# Mutations at the interface of a minibinder and a STAS domain protein

The binder covers a largely helical surface of a STAS domain-containing protein from Gemmatimonadota. Leucines, a phenylalanine and methionines form much of this surface, with serines, a histidine and arginines around them. Every structure here is computed, and every statement about binding is a prediction that no experiment has tested.

Target sequence: MGGRFQIGPGVGKDSVAAPDVARCIAAPEELGLDTRVEFREGVIRELNGLPDGAALAIDLTPTLRVDSAGLSALMLVQRHAETRGQRVVLQNPSDELRFLLALTHMADLFDVEPKRP

Starting binder, 69 residues in three helices: NSSEADKAKKELMEKYGAKGAIKIIKILVKQLAIHLKKDSKEADDLIKKVKKNAKKLIKSIKKEAKKKN

Here is the predicted structure of the unmutated complex.
């Protein structure tokens, strides 16, 4: 009899994921035309390995550049997560990515980490 | 968030002017649509949303530019 709830000790031993995030994946240094397919497919693979309703974080700390091709990859990842009731959290996005999300009105599709002082 | 979008609009207009901002938005939307279409046959809703939001943004820029004239 499979339980709906995990009651008991937490799953991780202080993994990098926050308590409400099941998985965290680092984005590449450049997210664009040459990296978009591998990145998208990798994140979707991780999403498929998570329960419906789970949250996955994309750590954008190492990401120095994002262009329209990279933004399209993020949007398609989110579309896939939505079909499974999953959430995609964007952690530490650059000012450039925050600008692109705001300009395209796509920020509402994601849980975007607030900018830290 | 409309505040975030408004800030992005103003920043773009300050850096490139109204005409330049509109050109950049059109290029961005065209590139996004091309990539979305190429990578997914089920991206039509996303493409429509991006184009709709771009039209609203361009209209807002034109309206703001007319106030200065």

Three-letter names such as Ser68 refer to the target, while binder residues are spelled out. Each design is made from, and compared with, the incumbent, the leading sequence at that point.

## The central surface around Ser68 and Met75

Design 1 mutates alanine 8 to tyrosine, leucine 32 to asparagine and leucine 46 to tyrosine. Alanine 8 rests against Phe99 and Leu103, leucine 32 against Ser68, Leu71, Ser72 and Met75, and leucine 46 against Met75 and Arg79. The combination is predicted to impair binding and is dropped. Tyrosine 8 trades Leu103 for Arg98 and Ala102, tyrosine 46 adds Leu109, and asparagine 32 only grazes the leucine's partners. A polar amide may suit this greasy site poorly, though its effect is not isolated.

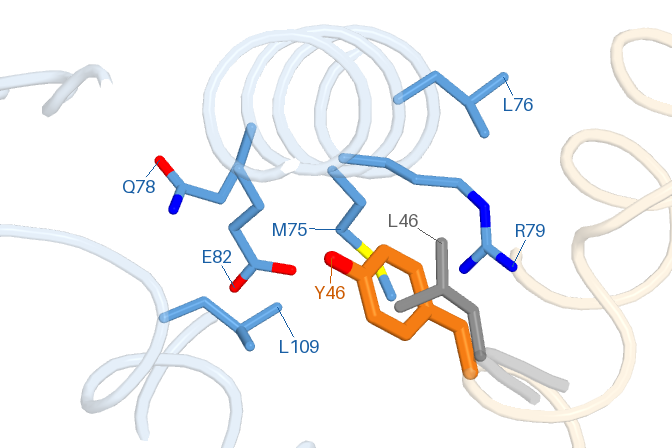
Leucine 46 to tyrosine near Met75, Arg79 and Leu109, with the old side chain gray, the new one orange and target residues blue. Each close-up shows one of several predicted models, with close polar atoms joined by dashes; only those that persist from model to model count as bonds in the text.

Design 2 changes glutamine 31 to glutamate in helix 2, where the glutamine hydrogen bonds to Ser68. The mutation is predicted to be neutral, and glutamine stays. Glutamate keeps the bond, presumably because either side chain can accept one from a serine hydroxyl.

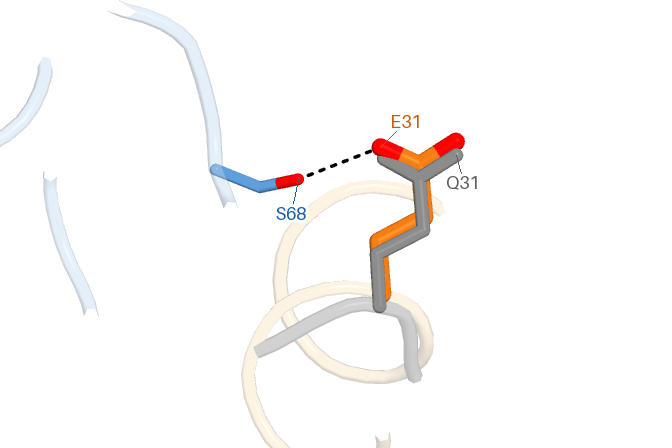
Glutamine 31 to glutamate beside Ser68.

Design 3 takes leucine 28 to methionine, replacing a side chain that lies against Ser68 and Leu100. It comes out behind in the prediction and is discarded. Methionine keeps Leu100 but exchanges Ser68 for Thr104, and lysine 49 loses Met106. Leucine's compact, branched shape may fit better than a flexible chain.

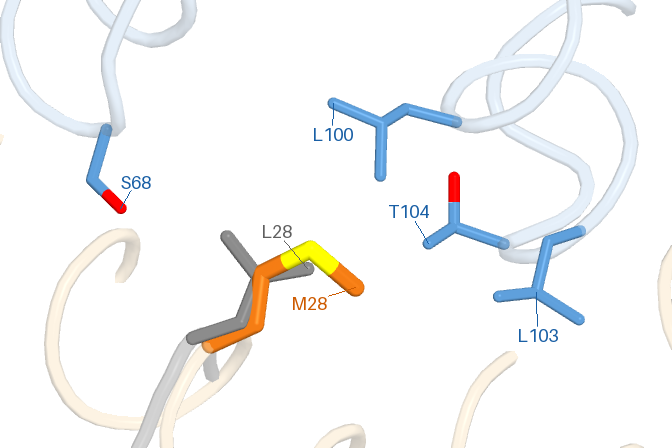
Leucine 28 to methionine among Ser68, Leu100, Leu103 and Thr104.

Design 4 combines leucine 28 to phenylalanine, leucine 36 to threonine and alanine 43 to lysine. Leucine 28 meets Ser68 and Leu100, leucine 36 covers Ser72, Met75 and Leu76, and alanine 43 brushes Leu76. The predicted effect is strongly negative, so the incumbent stands. Phenylalanine adds Leu71 and Thr104, threonine hydrogen bonds to Ser72, and lysine skims Arg79, while binder contacts with Phe99, Met106 and Arg79 are lost elsewhere despite other gains. The bulky ring may displace the helices, but the mutations cannot be judged separately.

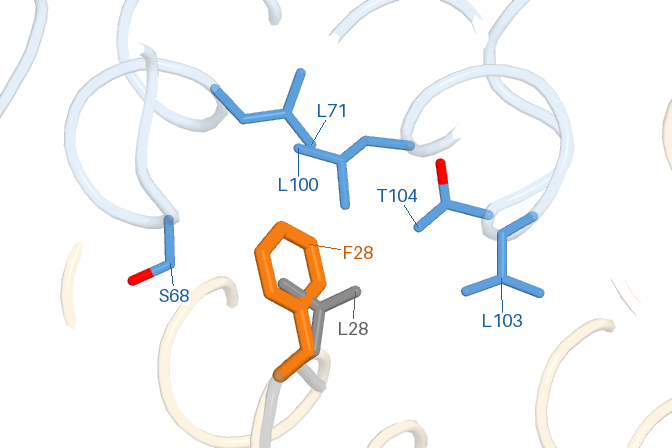
Leucine 28 to phenylalanine among Ser68, Leu71, Leu100 and Thr104.

## The His105 edge and the Leu76–Arg79 flank

Design 5 converts alanine 5 to threonine in helix 1, where the alanine sits against His105. This is predicted to be beneficial, and the design becomes the incumbent. Threonine retains His105 and hydrogen bonds to the backbone of Ala102, while leucine 28 gains Thr104. A short side chain bearing a hydroxyl probably anchors this edge without crowding it.

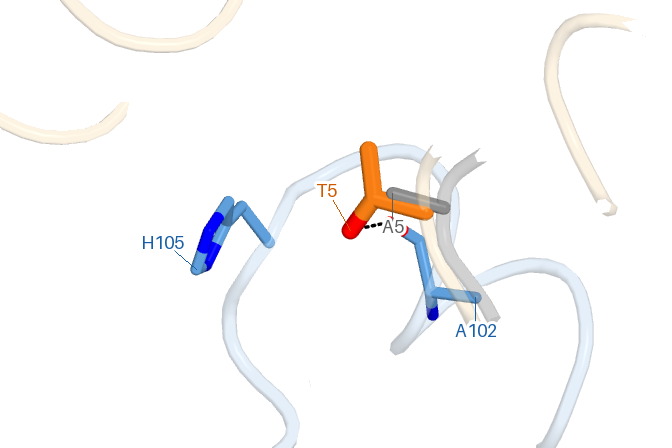
Alanine 5 to threonine beside Ala102 and His105.

Design 6 introduces asparagine 1 to tyrosine, leucine 32 to isoleucine and leucine 36 to isoleucine. The asparagine hydrogen bonds to Asp108, and the leucines together span Leu71, Ser72, Met75 and Leu76. The set is predicted to be deleterious and is not kept. Tyrosine merely brushes His105, isoleucine 32 shifts from Ser72 to Ser68, and isoleucine 36 retains only Ser72. Leucine 28 also loses Leu100. Branching next to the backbone may disturb the seating of helix 2, although the lost Asp108 bond could contribute.

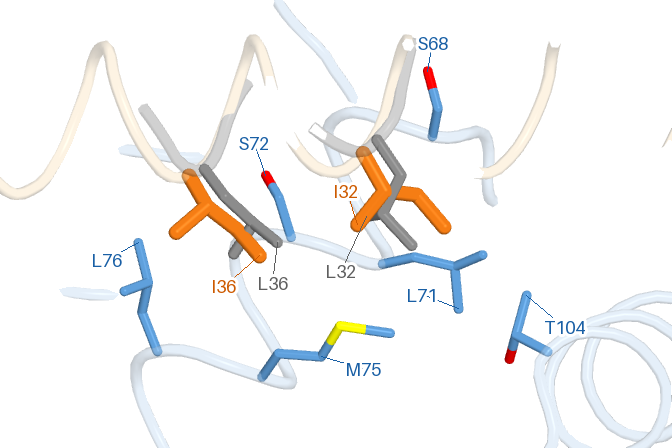
Leucine 32 to isoleucine and leucine 36 to isoleucine over Leu71, Ser72, Met75 and Leu76.

Design 7 mutates aspartate 45 to phenylalanine in helix 3, where the aspartate forms a salt bridge with Arg79. Predicted binding is essentially unchanged, and aspartate remains. The ring lies against the same arginine, perhaps compensating for an exposed ion pair that is worth little.

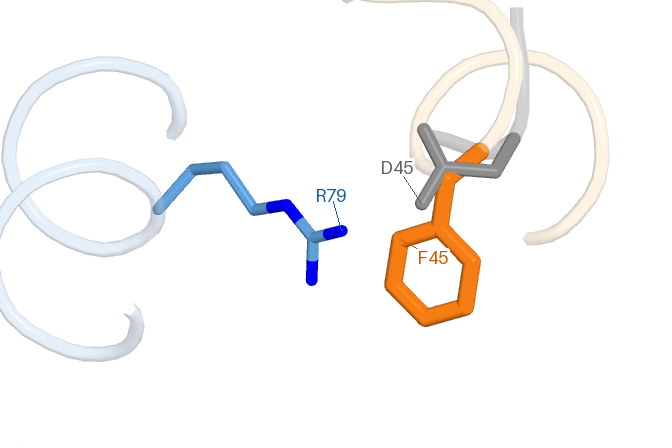
Aspartate 45 to phenylalanine beside Arg79.

Design 8 makes leucine 36 to isoleucine alone, at the contact with Ser72, Met75 and Leu76. It draws level in the prediction and is not adopted. Isoleucine again keeps only Ser72, so the other contacts appear dispensable here. The deficit in design 6 therefore probably involves position 1 or 32, or the combination.

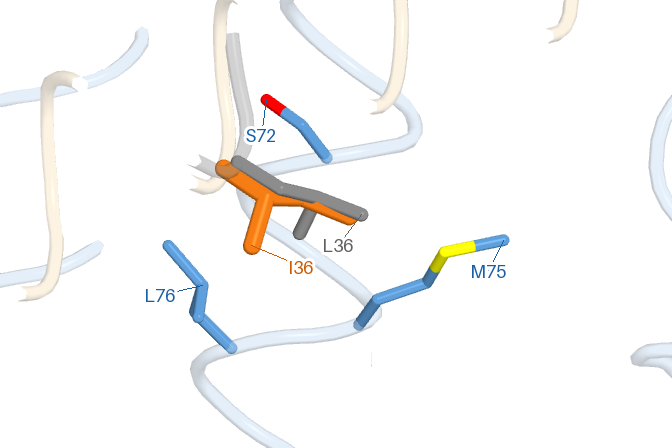
Leucine 36 to isoleucine near Ser72, Met75 and Leu76.

## The stretch from Phe99 to Met106

Design 9 changes alanine 8 to arginine, opposite Phe99 and Leu103. The predicted effect is negligible, leaving the incumbent in place. Arginine keeps both partners, adds Ala102 and forms a salt bridge with Asp95, while glutamine 31 loses its bond to Ser68. There seems to be room for a long side chain, but the peripheral charge pair brings no net gain.

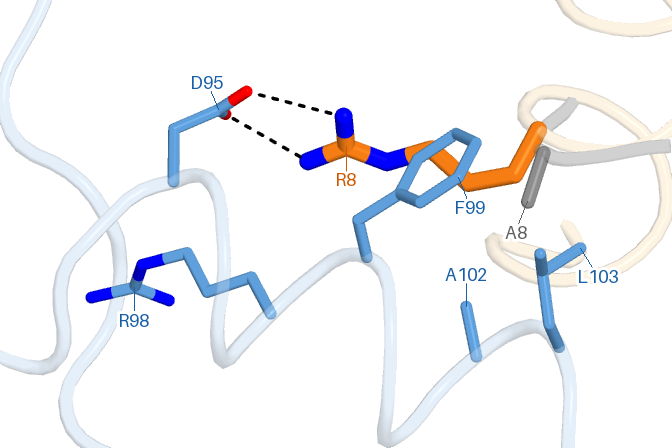
Alanine 8 to arginine near Asp95, Phe99, Ala102 and Leu103.

Design 10 joins isoleucine 25 to leucine, lysine 49 to leucine and valine 50 to alanine. The isoleucine contacts Leu103, and the lysine and valine both contact Met106. The design is predicted to improve binding and takes over as incumbent, carrying threonine 5 with it. Leucine 25 keeps Leu103, leucine 49 lies against Met106, and alanine 50 largely withdraws. Asparagine 53 gains a hydrogen bond to the His105 backbone. A nonpolar partner for Met106 and a smaller neighbor may let helix 3 settle, but no single mutation can be credited.

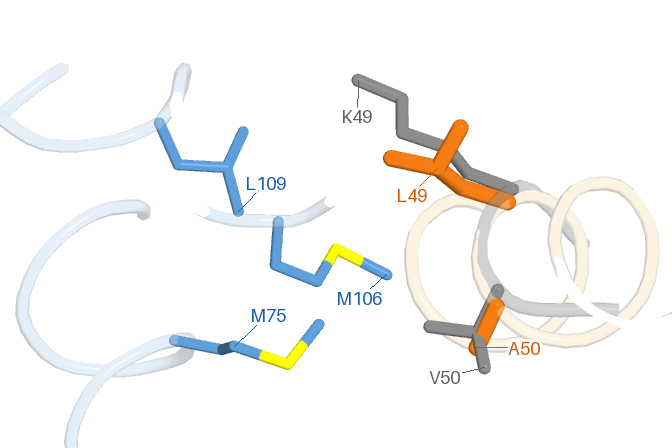
Lysine 49 to leucine and valine 50 to alanine near Met75, Met106 and Leu109.

## The surface beneath helix 2

Design 11 carries leucine 25 to valine, glutamine 31 to glycine and leucine 32 to proline. The original residues engage Leu103, Ser68 and the Leu71–Ser72–Met75 patch, respectively. It falls far behind in the prediction and is rejected. Valine makes no lasting contact, glycine cannot keep the Ser68 bond, and proline reaches only Ser68 and Leu71. Leucine 49 also loses Met106. Adjacent glycine and proline probably destabilize the helix, besides removing interface side chains.

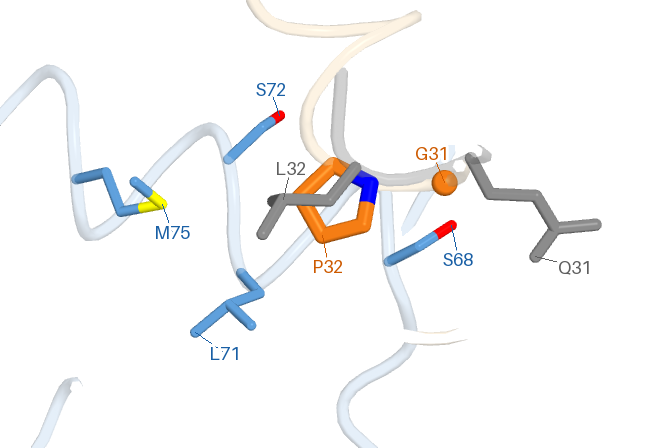
Leucine 32 to proline and glutamine 31 to glycine near Ser68, Leu71, Ser72 and Met75.

Design 12 mutates asparagine 1 to leucine, histidine 35 to serine and aspartate 39 to arginine. The asparagine now only skirts His105, Ala107 and Asp108, the histidine rests on Ser68 and Ala69, and the aspartate forms salt bridges with Arg36 and Arg40. These mutations are predicted to be severely deleterious and are abandoned. The binder adopts a different pose, with leucine 1 and serine 35 disengaged and arginine 39 just reaching Ser68. Repulsion from the target's arginines is a plausible cause, though it is not tested alone.

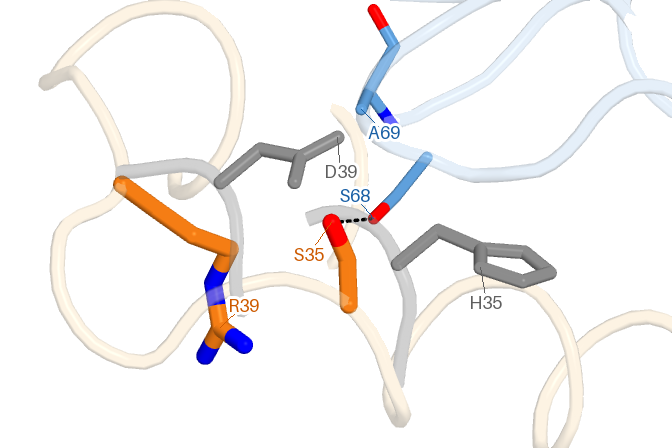
Aspartate 39 to arginine and histidine 35 to serine near Ser68 and Ala69, with the old binder laid onto the new pose.

Design 13 takes histidine 35 to phenylalanine, over Ser68 and Ala69. The mutation is predicted to be neutral, so histidine is retained. Phenylalanine keeps Ala69 and swaps Ser68 for Leu33 and Arg36, suggesting that a ring serves here without histidine's polar atoms.

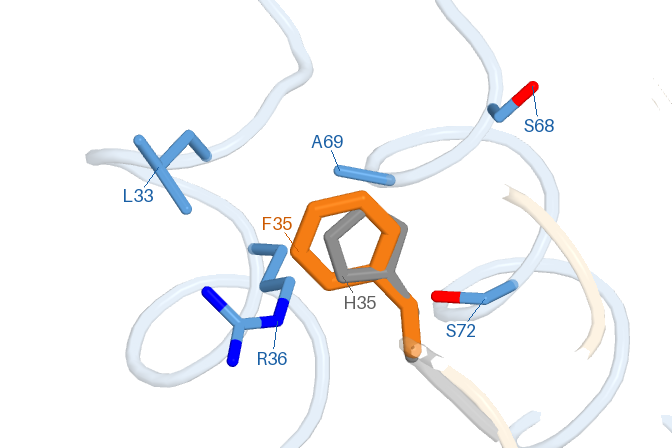
Histidine 35 to phenylalanine among Leu33, Arg36, Ser68 and Ala69.

## The rim and its links to the center

Design 14 changes asparagine 1 to serine, at the loose contact with His105, Ala107 and Asp108. No appreciable effect is predicted, and the incumbent holds. Serine touches the same residues just as lightly, as expected of a mobile chain end.

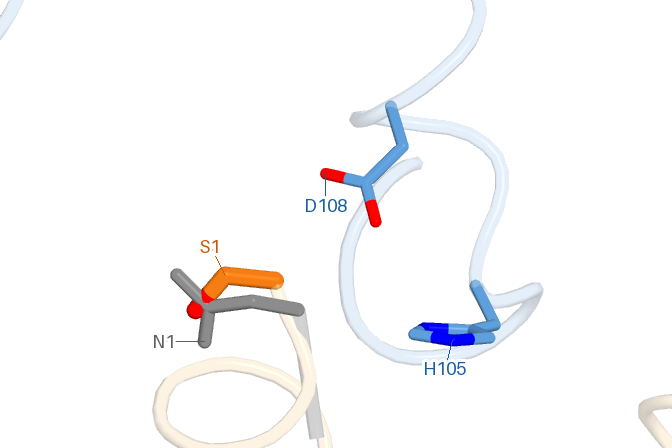
Asparagine 1 to serine near His105 and Asp108.

Design 15 converts glutamate 11 to glutamine, where helix 1 leans on Phe99. It ties in the prediction and is not carried forward. The contact persists, so it probably depends on the side chain's length more than its charge.

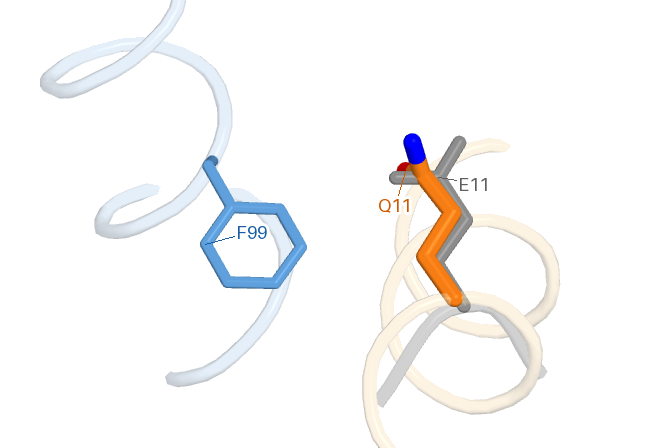
Glutamate 11 to glutamine beside Phe99.

Design 16 combines glutamate 42 to tyrosine, leucine 46 to isoleucine and leucine 57 to tyrosine. The loop glutamate makes a backbone hydrogen bond with Arg79, leucine 46 meets Met75 and Arg79, and leucine 57 meets Leu103. The set is predicted to impair binding greatly and is discarded. Tyrosine 42 loses the Arg79 bond, while isoleucine keeps its partners. Tyrosine 57 hydrogen bonds to His105 and the Ala102 backbone, but threonine 5 loses its bonds to both, and asparagine 53 loses its bond to His105. The tyrosine may be displacing a better network, although the other mutations could share responsibility.

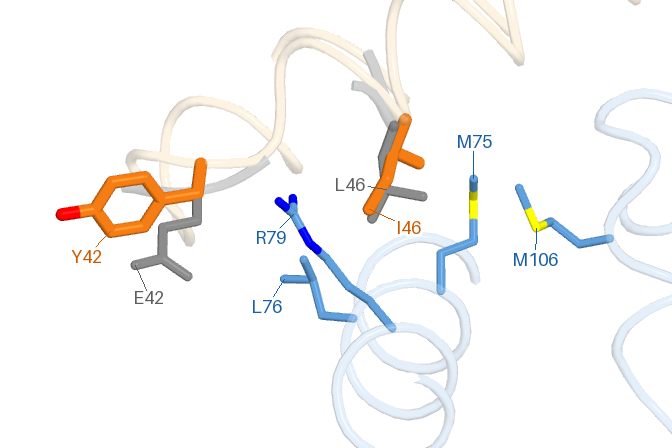
Leucine 46 to isoleucine and glutamate 42 to tyrosine near Met75, Leu76 and Arg79.

Design 17 shortens glutamate 42 to aspartate, at the backbone hydrogen bond with Arg79. The predicted effect is neutral, and glutamate stays. The bond survives, presumably because a similar side chain preserves the loop's shape.

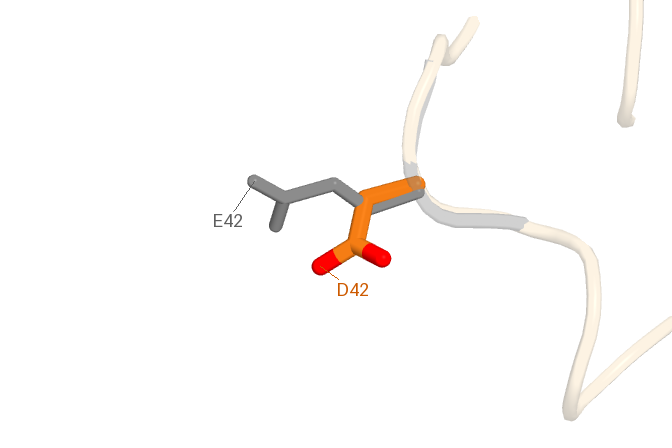
Glutamate 42 to aspartate, with no target residue close enough to be drawn.

Design 18 makes glutamate 4 to lysine, leucine 32 to glutamate and aspartate 45 to alanine. Glutamate 4 and aspartate 45 only graze Ala102 and Arg79, respectively, whereas leucine 32 sits on Leu71, Ser72 and Met75. The predicted effect is strongly negative, and the incumbent is kept. The binder cannot be placed reliably, so no new contacts can be assigned. Burying a charge at position 32 is the likeliest explanation, though it is not isolated.

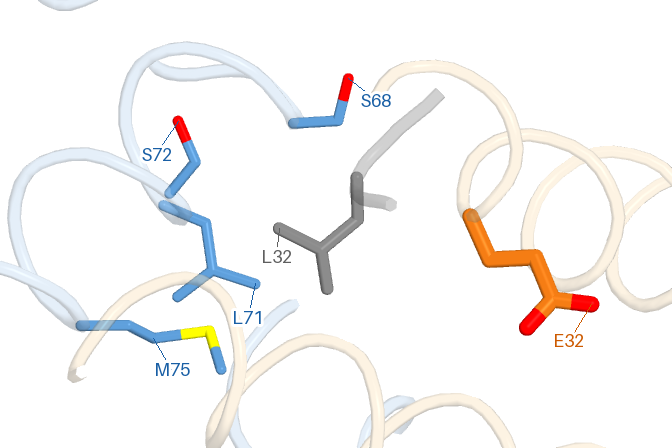
Leucine 32 to glutamate near Ser68, Leu71, Ser72 and Met75, with the variant laid onto the earlier design's pose.

## The resulting interface

Design 10 is the best overall, carrying alanine 5 to threonine, isoleucine 25 to leucine, lysine 49 to leucine and valine 50 to alanine. It comes out far ahead of the start in the prediction, with a confidently modelled interface.

Final binder sequence: NSSETDKAKKELMEKYGAKGAIKILKILVKQLAIHLKKDSKEADDLIKLAKKNAKKLIKSIKKEAKKKN

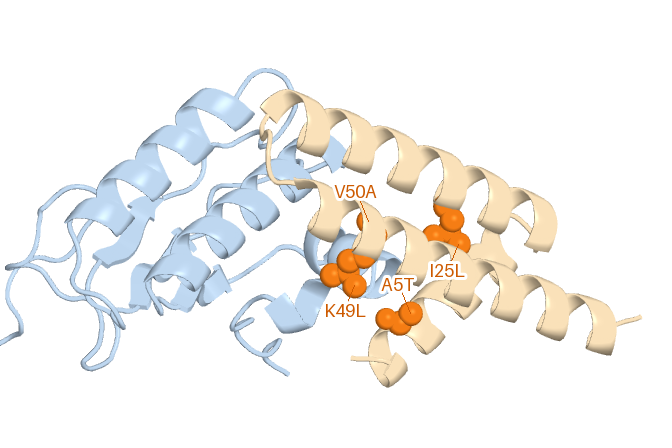
The whole final complex, with the target pale blue, the binder pale orange and side chains that differ from the start as orange spheres.

The predictions favor a nonpolar center, with leucine 28 against Leu100 and Thr104, leucine 32 against Leu71 and Met75, and leucine 46 against Met75. Leucines 12, 25 and 57 cover Leu103, and leucine 49, introduced alongside a small alanine 50, covers Met106. At the edges they favor threonine 5 and asparagine 53 hydrogen bonding along Ala102 to His105, a ring at position 35, and an acidic residue at 39 facing Arg36 and Arg40. Positions 1, 8, 11, 31, 36, 42 and 45 each accept a substitution without predicted gain.

The predictions disfavor methionine at position 28 and, on evidence from combined mutations only, any tested replacement of leucine 32, glycine and proline within helix 2, a positive charge at 39, and large rings at 28 or 57. On this target, added contacts alone do not ensure better predicted binding, and they should not come at the expense of the central packing or the hydrogen bonds around His105.